# Shaping a minibinder for an RluA family pseudouridine synthase

The starting design is a 63-residue minibinder that rests its strands and loops against an RluA family pseudouridine synthase from Hankyongella ginsenosidimutans. Nothing here is measured: all structures and effects on binding are computed.

Target sequence: MRPRESVLFPAPAPALHDIMDLRPYILHCDDALIVLNKPAGLAVHPGPRTRTSLEDGLASLRLGRRSSPTIMHRLDRDTAGCLLLARTADARRWITQAFEARAIAKTYHARVVGPLDPAEGMIDAPLAKISSAGAGWRMLVRADGDPASTRYRTLADGTIELTPETGRTHQLRVHLAHLGAPIVGDPVYGAGDGPLCLYARALRIPRRDGTLLTVEAPPPAHMA

Starting binder: MIYDVKVSYWKLDPNKPPSPPEKTEKYTVDIDKKKAERENVKLYEFVDENGDRWKVLIVFEER

Modelled complex:
């Protein structure tokens, strides 16, 4: 056992805003990748009506390196679960290529309102953003929208397992509402007022060495 | 080569928002540079005698 050397410690920093610490959310970490269990309610990036985001905490994930990791994809603010980050420029490149090749598999779990019939299938419905002056915005299914595809199936306990093949804004929420089965708690596309019963359950990531990394998030407390 | 080692401990509670680490330990070690670079971070979990779940993050930092 190595002897432990105590390092005594600095005077308190001047009173400043608390730094967002993302380390408690780490599900997986190695020399190339970090996977976070993003909490519901934290946006990935800042937006017109959202100043605070996960970006504010990236410095806490340097983990002994000079550079902050790069966020490699996004989740809606209210969607919890697996979010992939790259720790190096090299990892950023091969992860980008893997997403472009659709080699990274994403699995979500949701609870929905109403019956979903058929119990499994594919939703191929393009999505477009609709805005109004002074009001917010939302996504709609429209023939002139961007292509969007979601595979779904109902599990034995009634949970809906979702495999998006595209990553459009609010895609899973809009697609399920389009089928008449909005996600429980969805304030925009359903009749709920939260919390949103949707989370990014798992990522399956093929590494360049041919091995497969699988990372799973536990259900958020409101879906446990 | 001389590295700073930081070990941070969080008690996991699915019903509470994350908090600062319950405990942080710091020390220095003299270890092989290539090993430290390949294994600069380790993450694991354990359950203590009271049944509480803990997350532990170990980071090696070059001085």
């Amino acid at each position: 056992m190595r002897p432990r050397e105590s390092v005594l410690f600095p005077a308190p920093a001047p009173a400043l805003h608390d730094i967002m610490d993302l380390r408690p959310y780490i599900l997986h970490c190695d020399d190339a990748l970090i996977v976070l269990n993003k909490p519901a309610g934290l946006a990935v990036h800042p937006g017109p009506r959202t100043r605070t985001s996960l970006e504010d905490g990236l410095a806490s994930l340097r983990l002994g390196r000079r550079s902050s990791p790069t966020i490699m994809h996004r989740l809606d603010r209210d969607t919890a679960g697996c979010l992939l980050l790259a720790r190096t420029a090299d990892a950023r490149r091969w992860i980008t290529q893997a997403f472009e090749a659709r080699a990274i598999a994403k699995t979500y779990h949701a609870r929905v309102v109403g019956p979903l019939d058929p119990a499994e299938g594919m939703i191929d419905a393009p999505l477009a953003k609709i805005s109004s002056a002074g009001a917010g915005w939302r996504m709609l299914v429209r023939a002139d929208g961007d292509p969007a595809s979601t595979r779904y199936r109902t599990l034995a306990d009634g949970t809906i397992e979702l495999t998006p093949e595209t990553g459009r804004t609010h895609q899973l929420r809009v697609h399920l509402a389009h089928l008449g089965a909005p996600i429980v708690g969805d304030p925009v596309y359903g009749a709920g007022d939260g919390p949103l019963c949707l989370y990014a359950r798992a990522l399956r990531i093929p590494r360049r060495d041919g091995t497969l990394l699988t990372v799973e998030a536990p259900p958020p407390a409101h879906m446990a | 080569m001389i590295y700073d080692v930081k070990v941070s401990y969080w008690k996991l509670d699915p019903n509470k928002p994350p908090s600062p680490p319950e405990k942080t330990e710091k020390y220095t070690v003299d270890i092989d540079k290539k090993k430290a670079e390949r294994e600069n971070v380790k993450l694991y979990e354990f359950v203590d005698e009271n049944g509480d779940r803990w997350k532990v993050l170990i980071v090696f930092e070059e001085r």

Binder Ser8, Trp10, Pro18 and Leu57 gather around the target's helical Arg23–Tyr25, while binder Lys55 hydrogen-bonds to the target backbone nearby. Binder Val41 and Leu43 lie along target Ile26–Asp30, and binder Asn40, Val59 and Glu61 meet the target loop at Leu63 and Gly64.

Each trial is compared with the parent sequence, the best design so far.

## 1. Ser8Asp/Glu37Tyr/Arg53Lys

What do these substitutions in strand 1, helix 1 and strand 4 do together? Predicted binding is stronger, and the variant becomes the parent sequence.

Asp8 turns serine's hydrogen bond with target Arg23 into a salt bridge. Where Glu37 only grazes target Arg65, Tyr37 rests against it and adds a backbone hydrogen bond. Position 53 has no lasting contact either way. Both new interactions plausibly help, but neither is tested alone.

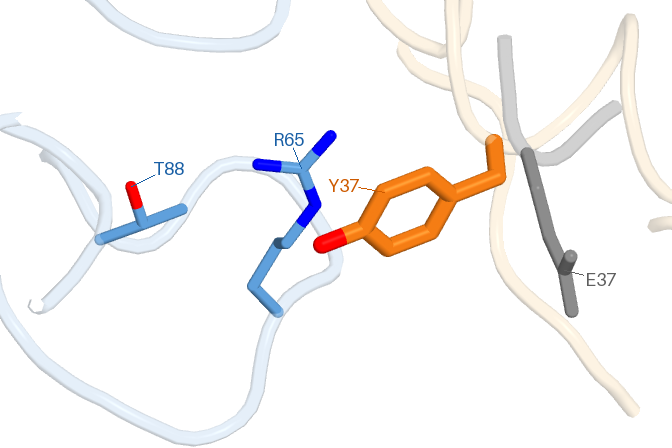
Glu37Tyr is shown near target Arg65 and Thr88, with the old side chain gray, the new one orange and target residues blue. These views use one predicted model apiece and draw its polar contacts as dashes; the description keeps to bonds found in a majority of the models.

## 2. Phe60Gln

How does a polar amide fare in place of this strand 4 ring? It is inferior by the score and is dropped.

Phe60 brushes target Gly64, whereas glutamine holds no contact. Binder Leu43 gains contact with target His28, but binder Tyr37 loses target Arg65. A hydrophobic residue here may support the interface indirectly.

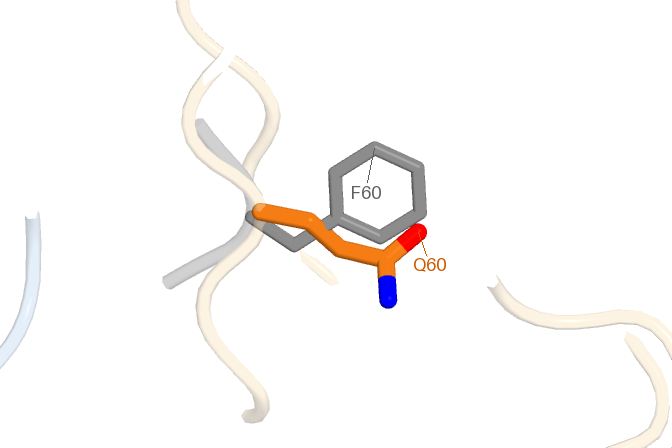
Phe60Gln is shown with the old binder laid onto the new pose.

## 3. Leu57Tyr

What happens when this strand 4 leucine becomes tyrosine? Predicted binding is far weaker, so leucine stays.

Leu57 lies against target Arg23, whose side chain has a nonpolar stretch that suits leucine. The variant cannot be placed reliably, so crowding by the larger ring is only a possible explanation.

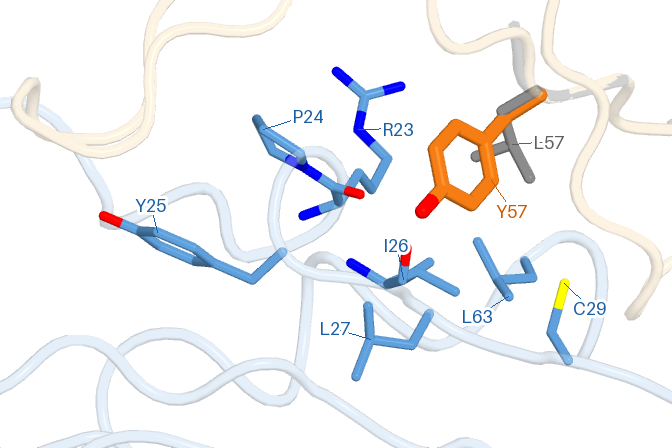
Leu57Tyr is laid onto the earlier pose, near target Arg23–Leu27, Cys29 and Leu63.

## 4. Lys6Thr

What follows from removing this positive charge on strand 1? The substitution is expected to reduce affinity and is not kept.

Lys6 sits near target Arg23, a like charge, and threonine makes no stable contact. However, binder Glu39 now approaches the similarly negative target Asp30 and Asp31, and binder Tyr37 releases target Arg65. One repulsion may have been traded for another.

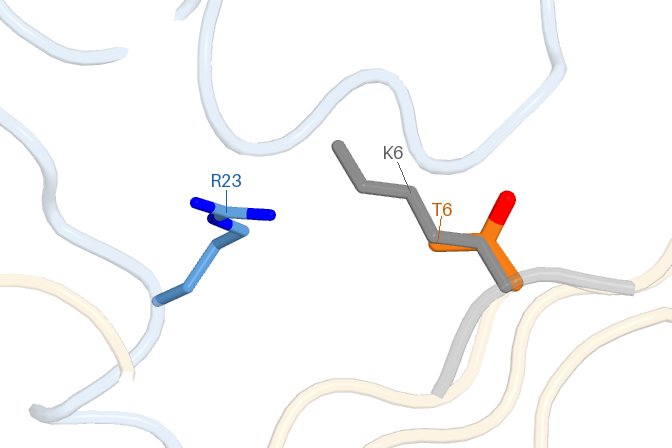
Lys6Thr is shown beside target Arg23.

## 5. Leu43Tyr

Does tyrosine suit this strand 3 position? It is predicted to be harmful, and the parent sequence stands.

Leu43 nestles against target Ile26 and Leu27. Tyrosine instead touches target His28 and Cys29, hydrogen-bonding to the histidine and the cysteine's backbone, while binder Val41 loses target Asp30. New hydrogen bonds, which compete with water, may not repay the lost hydrophobic fit.

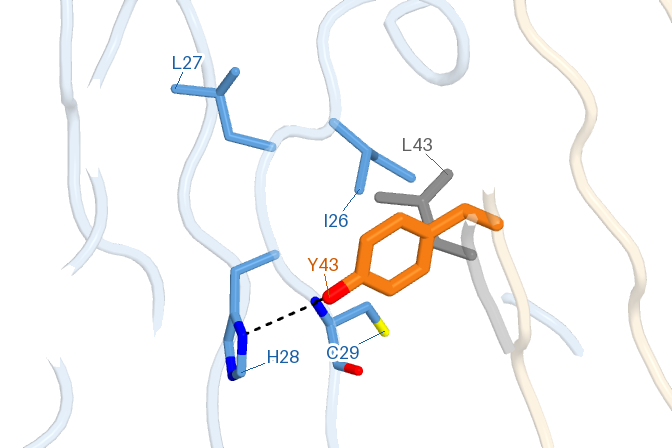
Leu43Tyr is shown with target Ile26, Leu27, His28 and Cys29.

## 6. Trp10Met

How does methionine compare with this strand 1 tryptophan? It is far inferior by the score, so tryptophan remains.

Both contact target Arg23 and Pro24. Elsewhere the variant gains contacts with target Arg23 and Asp31, but binder Tyr37 leaves target Arg65 and binder Lys55 stops leaning on target Pro24. The broad, rigid ring probably seats the binder more firmly than a flexible chain.

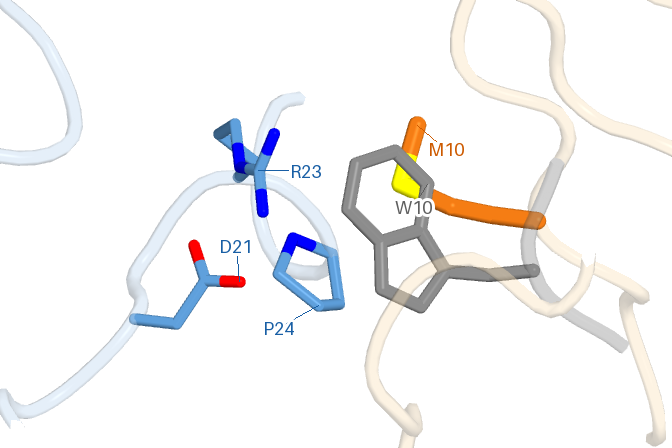
Trp10Met is shown with target Asp21, Arg23 and Pro24.

## 7. Val59Ile

What does an extra carbon do at this strand 4 site? Predicted binding is weaker, and valine is retained.

Either residue meets target Leu63, so the contacts do not explain the difference. Space may be limited here.

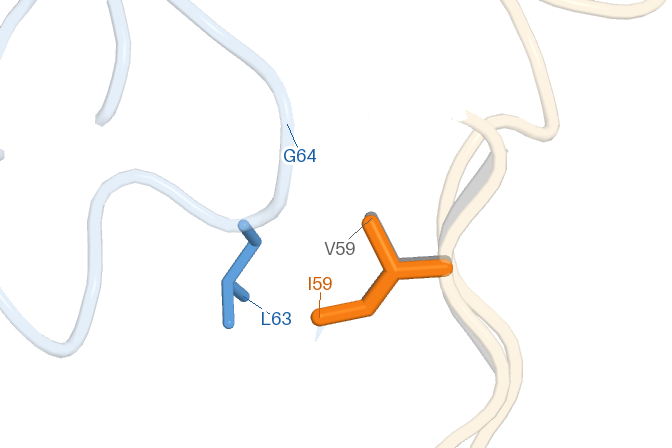
Val59Ile is shown beside target Leu63 and Gly64.

## 8. Ser19Gly

Does removing this loop side chain matter? It is expected to enhance affinity, and Gly19 joins the parent sequence.

Neither residue holds onto the target, so contacts offer no explanation. Glycine allows unusual backbone angles, which might ease the loop carrying binder Pro18.

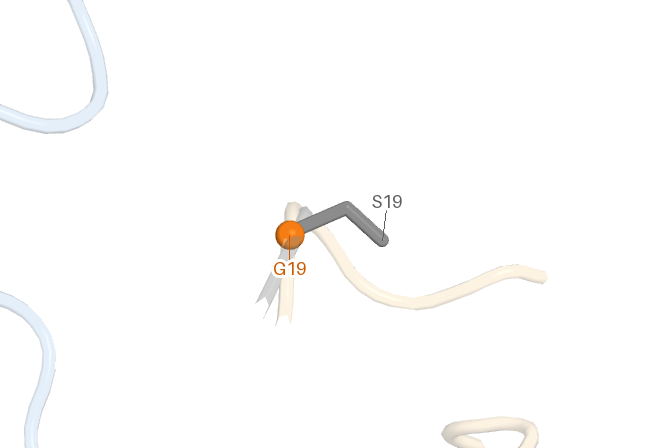
Ser19Gly is shown with no target residue close enough to draw.

## 9. Lys35Leu

What comes of trading charge for a hydrophobic side chain in helix 1? The substitution is predicted to be harmless but brings no clear gain, so lysine stays.

Neither side chain keeps contact with the target, which fits the neutral result.

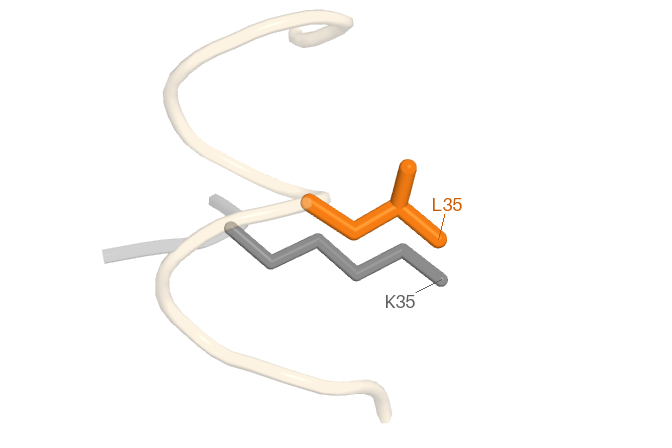
Lys35Leu is shown with no target residue in drawing range.

## 10. Trp10Tyr/Asn40Thr/Lys55Arg

How do substitutions that each keep their chemical class fare together? They are inferior by the score and are set aside.

Tyr10 still covers target Arg23 and Pro24. In the loop, Thr40 keeps asparagine's hydrogen bonds to target Arg87 and the Leu63 backbone, and also touches target Gly64. On strand 4, Lys55 bonds to the backbone of target Pro24 and Ile26, but Arg55 reaches only Ile26. Binder Tyr37 also loses target Arg65. These losses may matter, though no single substitution can be blamed.

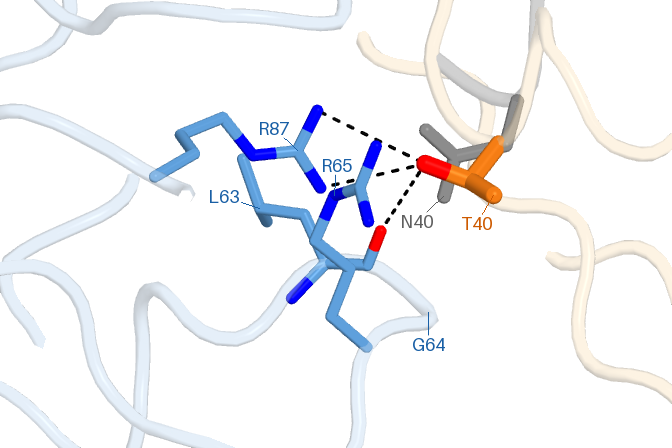
Asn40Thr is shown with target Leu63, Gly64, Arg65 and Arg87.

## 11. Pro18Ala

What if this loop proline becomes alanine? Predicted binding is weaker, so proline is kept.

Both sit against target Pro24 and Tyr25, leaving the cause unclear. Proline's ring may supply more surface or stiffen the loop.

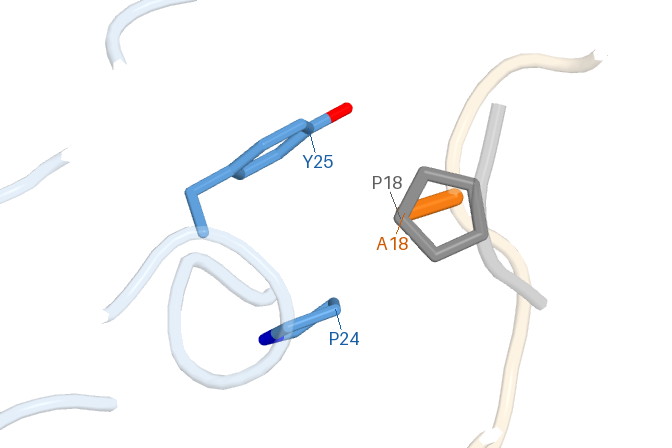
Pro18Ala is shown beside target Pro24 and Tyr25.

## 12. Asn15Phe/Asn40Gln/Val59Leu

What is the effect of enlarging these loop and strand residues? The combination is expected to reduce affinity greatly and is discarded.

Phe15 turns a glancing touch on target Ala221 into fuller contact, and Leu59 still meets target Leu63. Gln40 keeps the hydrogen bond to that leucine's backbone but loses target Arg87, while binder Tyr37 parts from target Arg65. Together, the losses seem to outweigh the added contact.

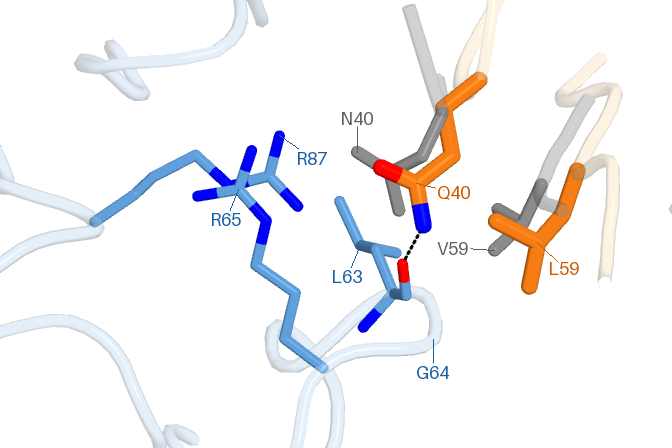
Asn40Gln/Val59Leu is shown with target Leu63, Gly64, Arg65 and Arg87.

## 13. Trp10Lys/Leu57Phe/Glu62Met

How does this redistribution of rings and charges play out? Predicted binding is far weaker, and the parent sequence is unchanged.

Binder Trp10 and Leu57 both lie on target Arg23, while binder Glu62 has no regular partner. The variant has no dependable placement. A positive lysine near the arginine and a bulky ring at 57 are both plausible causes.

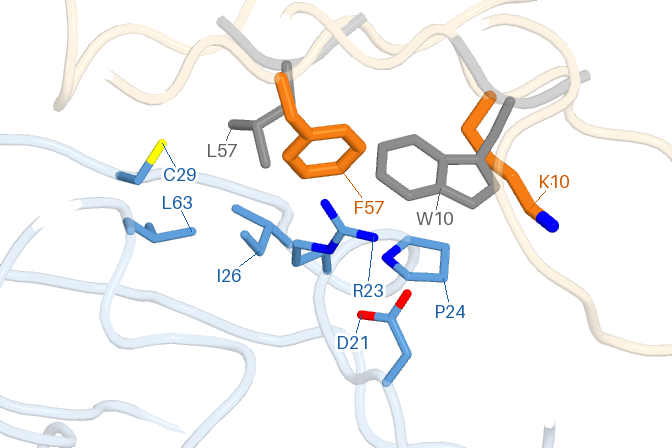
Trp10Lys/Leu57Phe is laid onto the earlier pose, near target residues including Arg23, Pro24 and Ile26.

## 14. Pro14Ser/Pro21Asp/Phe60His

What happens when two loop prolines and a strand 4 phenylalanine become more polar? The set is predicted to be very harmful and is not adopted.

Binder positions 14 and 21 lose faint contacts with target Ala221 and Arg23, respectively, while His60 still skims target Gly64. The binder shifts, and its Pro18 leaves target Tyr25. Losing the prolines may loosen the loop, though histidine's share is unknown.

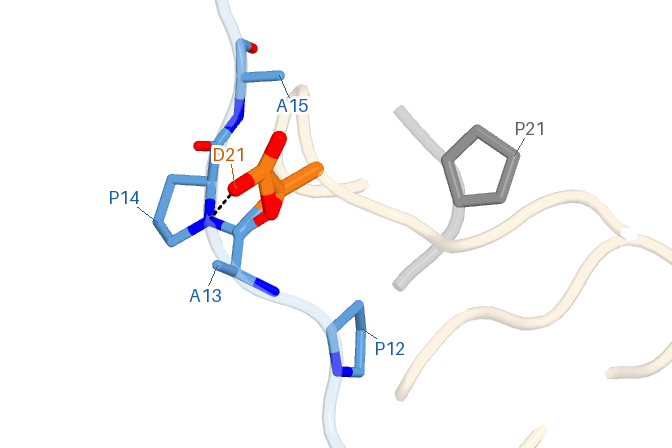
Binder Pro21Asp is shown near target Pro12–Ala15, with the old binder laid onto the new pose.

## 15. Tyr37Ile/Arg38Lys/Val41Ala

How do smaller side chains in helix 1 and strand 3 perform? They are inferior by the score, and none is carried forward.

Ile37 only grazes target Arg65 and Asp31, without tyrosine's backbone hydrogen bond. Position 38 remains marginally in touch with target Asp31. The pose moves, and Ala41 meets target Leu63 instead of Cys29 and Asp30. Lost coverage at 37, 41 or both probably contributes.

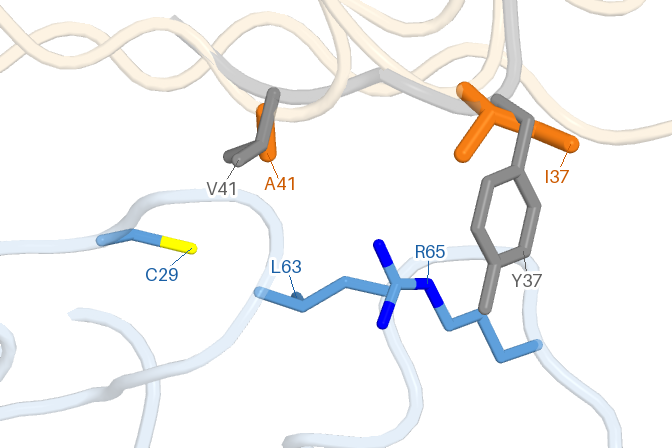
Tyr37Ile/Val41Ala is shown with target Cys29, Leu63 and Arg65, the old binder laid onto the new pose.

## 16. Phe60Leu

Does leucine suit this strand 4 position? It is predicted to be helpful and enters the parent sequence.

Both residues merely brush target Gly64, so contacts do not account for the gain. Given glutamine's result, the site may prefer a hydrophobic residue, with leucine fitting better than a ring.

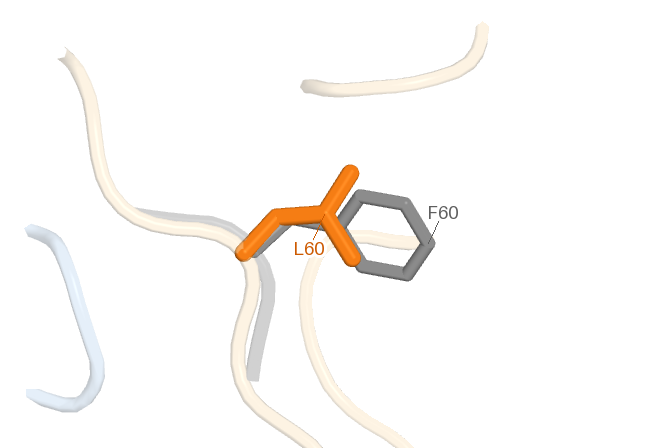
Phe60Leu is shown with the old binder laid onto the new pose.

## 17. Val41Gln

What does a longer, polar side chain do here on strand 3? Predicted binding is far weaker, so valine stays.

Val41 sits among target Cys29, Asp30 and Leu63. No trustworthy pose emerges for the variant, but glutamine may be too long or too polar for this partly hydrophobic spot.

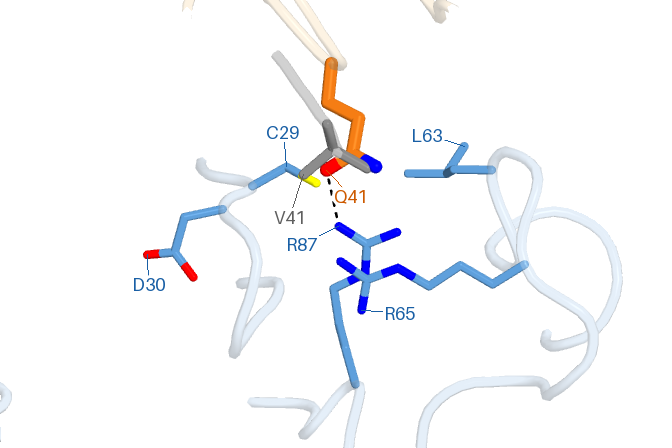
Val41Gln is shown with target Cys29, Asp30, Leu63, Arg65 and Arg87.

## The resulting design and what the target favors

The best design, from trial 16, carries Ser8Asp/Ser19Gly/Glu37Tyr/Arg53Lys/Phe60Leu. It is far superior to the start by the score, and its interface is confidently predicted.

Final binder: MIYDVKVDYWKLDPNKPPGPPEKTEKYTVDIDKKKAYRENVKLYEFVDENGDKWKVLIVLEER

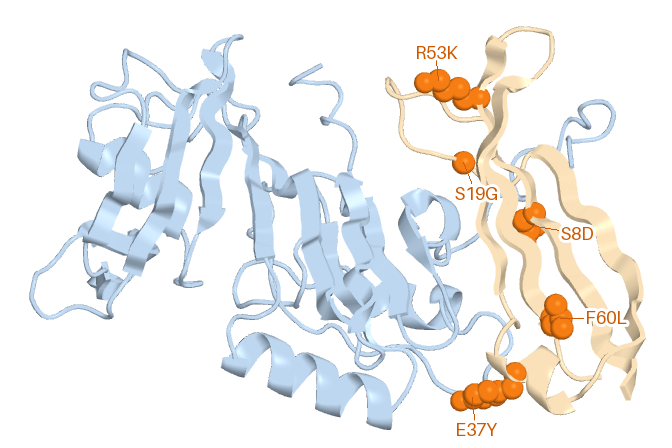
The final complex shows the target in pale blue and the binder in pale orange, with side chains that differ from the start as orange spheres.

Around target Arg23–Ile26, the predictions favor a binder with a broad ring at 10, proline at 18 and leucine at 57. Along the target's Ile26–Asp30 stretch and Leu63, they favor closely fitted aliphatic residues: binder Val41, Leu43 and Val59.

Evidence from combined substitutions also supports binder Asp8 opposite target Arg23, Tyr37 against target Arg65, Asn40 bridging target Leu63, Arg65 and Arg87, and Lys55 bonding to the target backbone. Away from close contact, binder Gly19 and Leu60 are preferred.

The predictions argue against rings at binder positions 43 and 57, extra bulk at 59, glutamine at 41 or 60, and replacing Trp10 or Pro18. Even relieving an apparent repulsion, as Lys6Thr does, can cost contacts elsewhere, and the hold of binder Tyr37 on target Arg65 is especially easy to lose.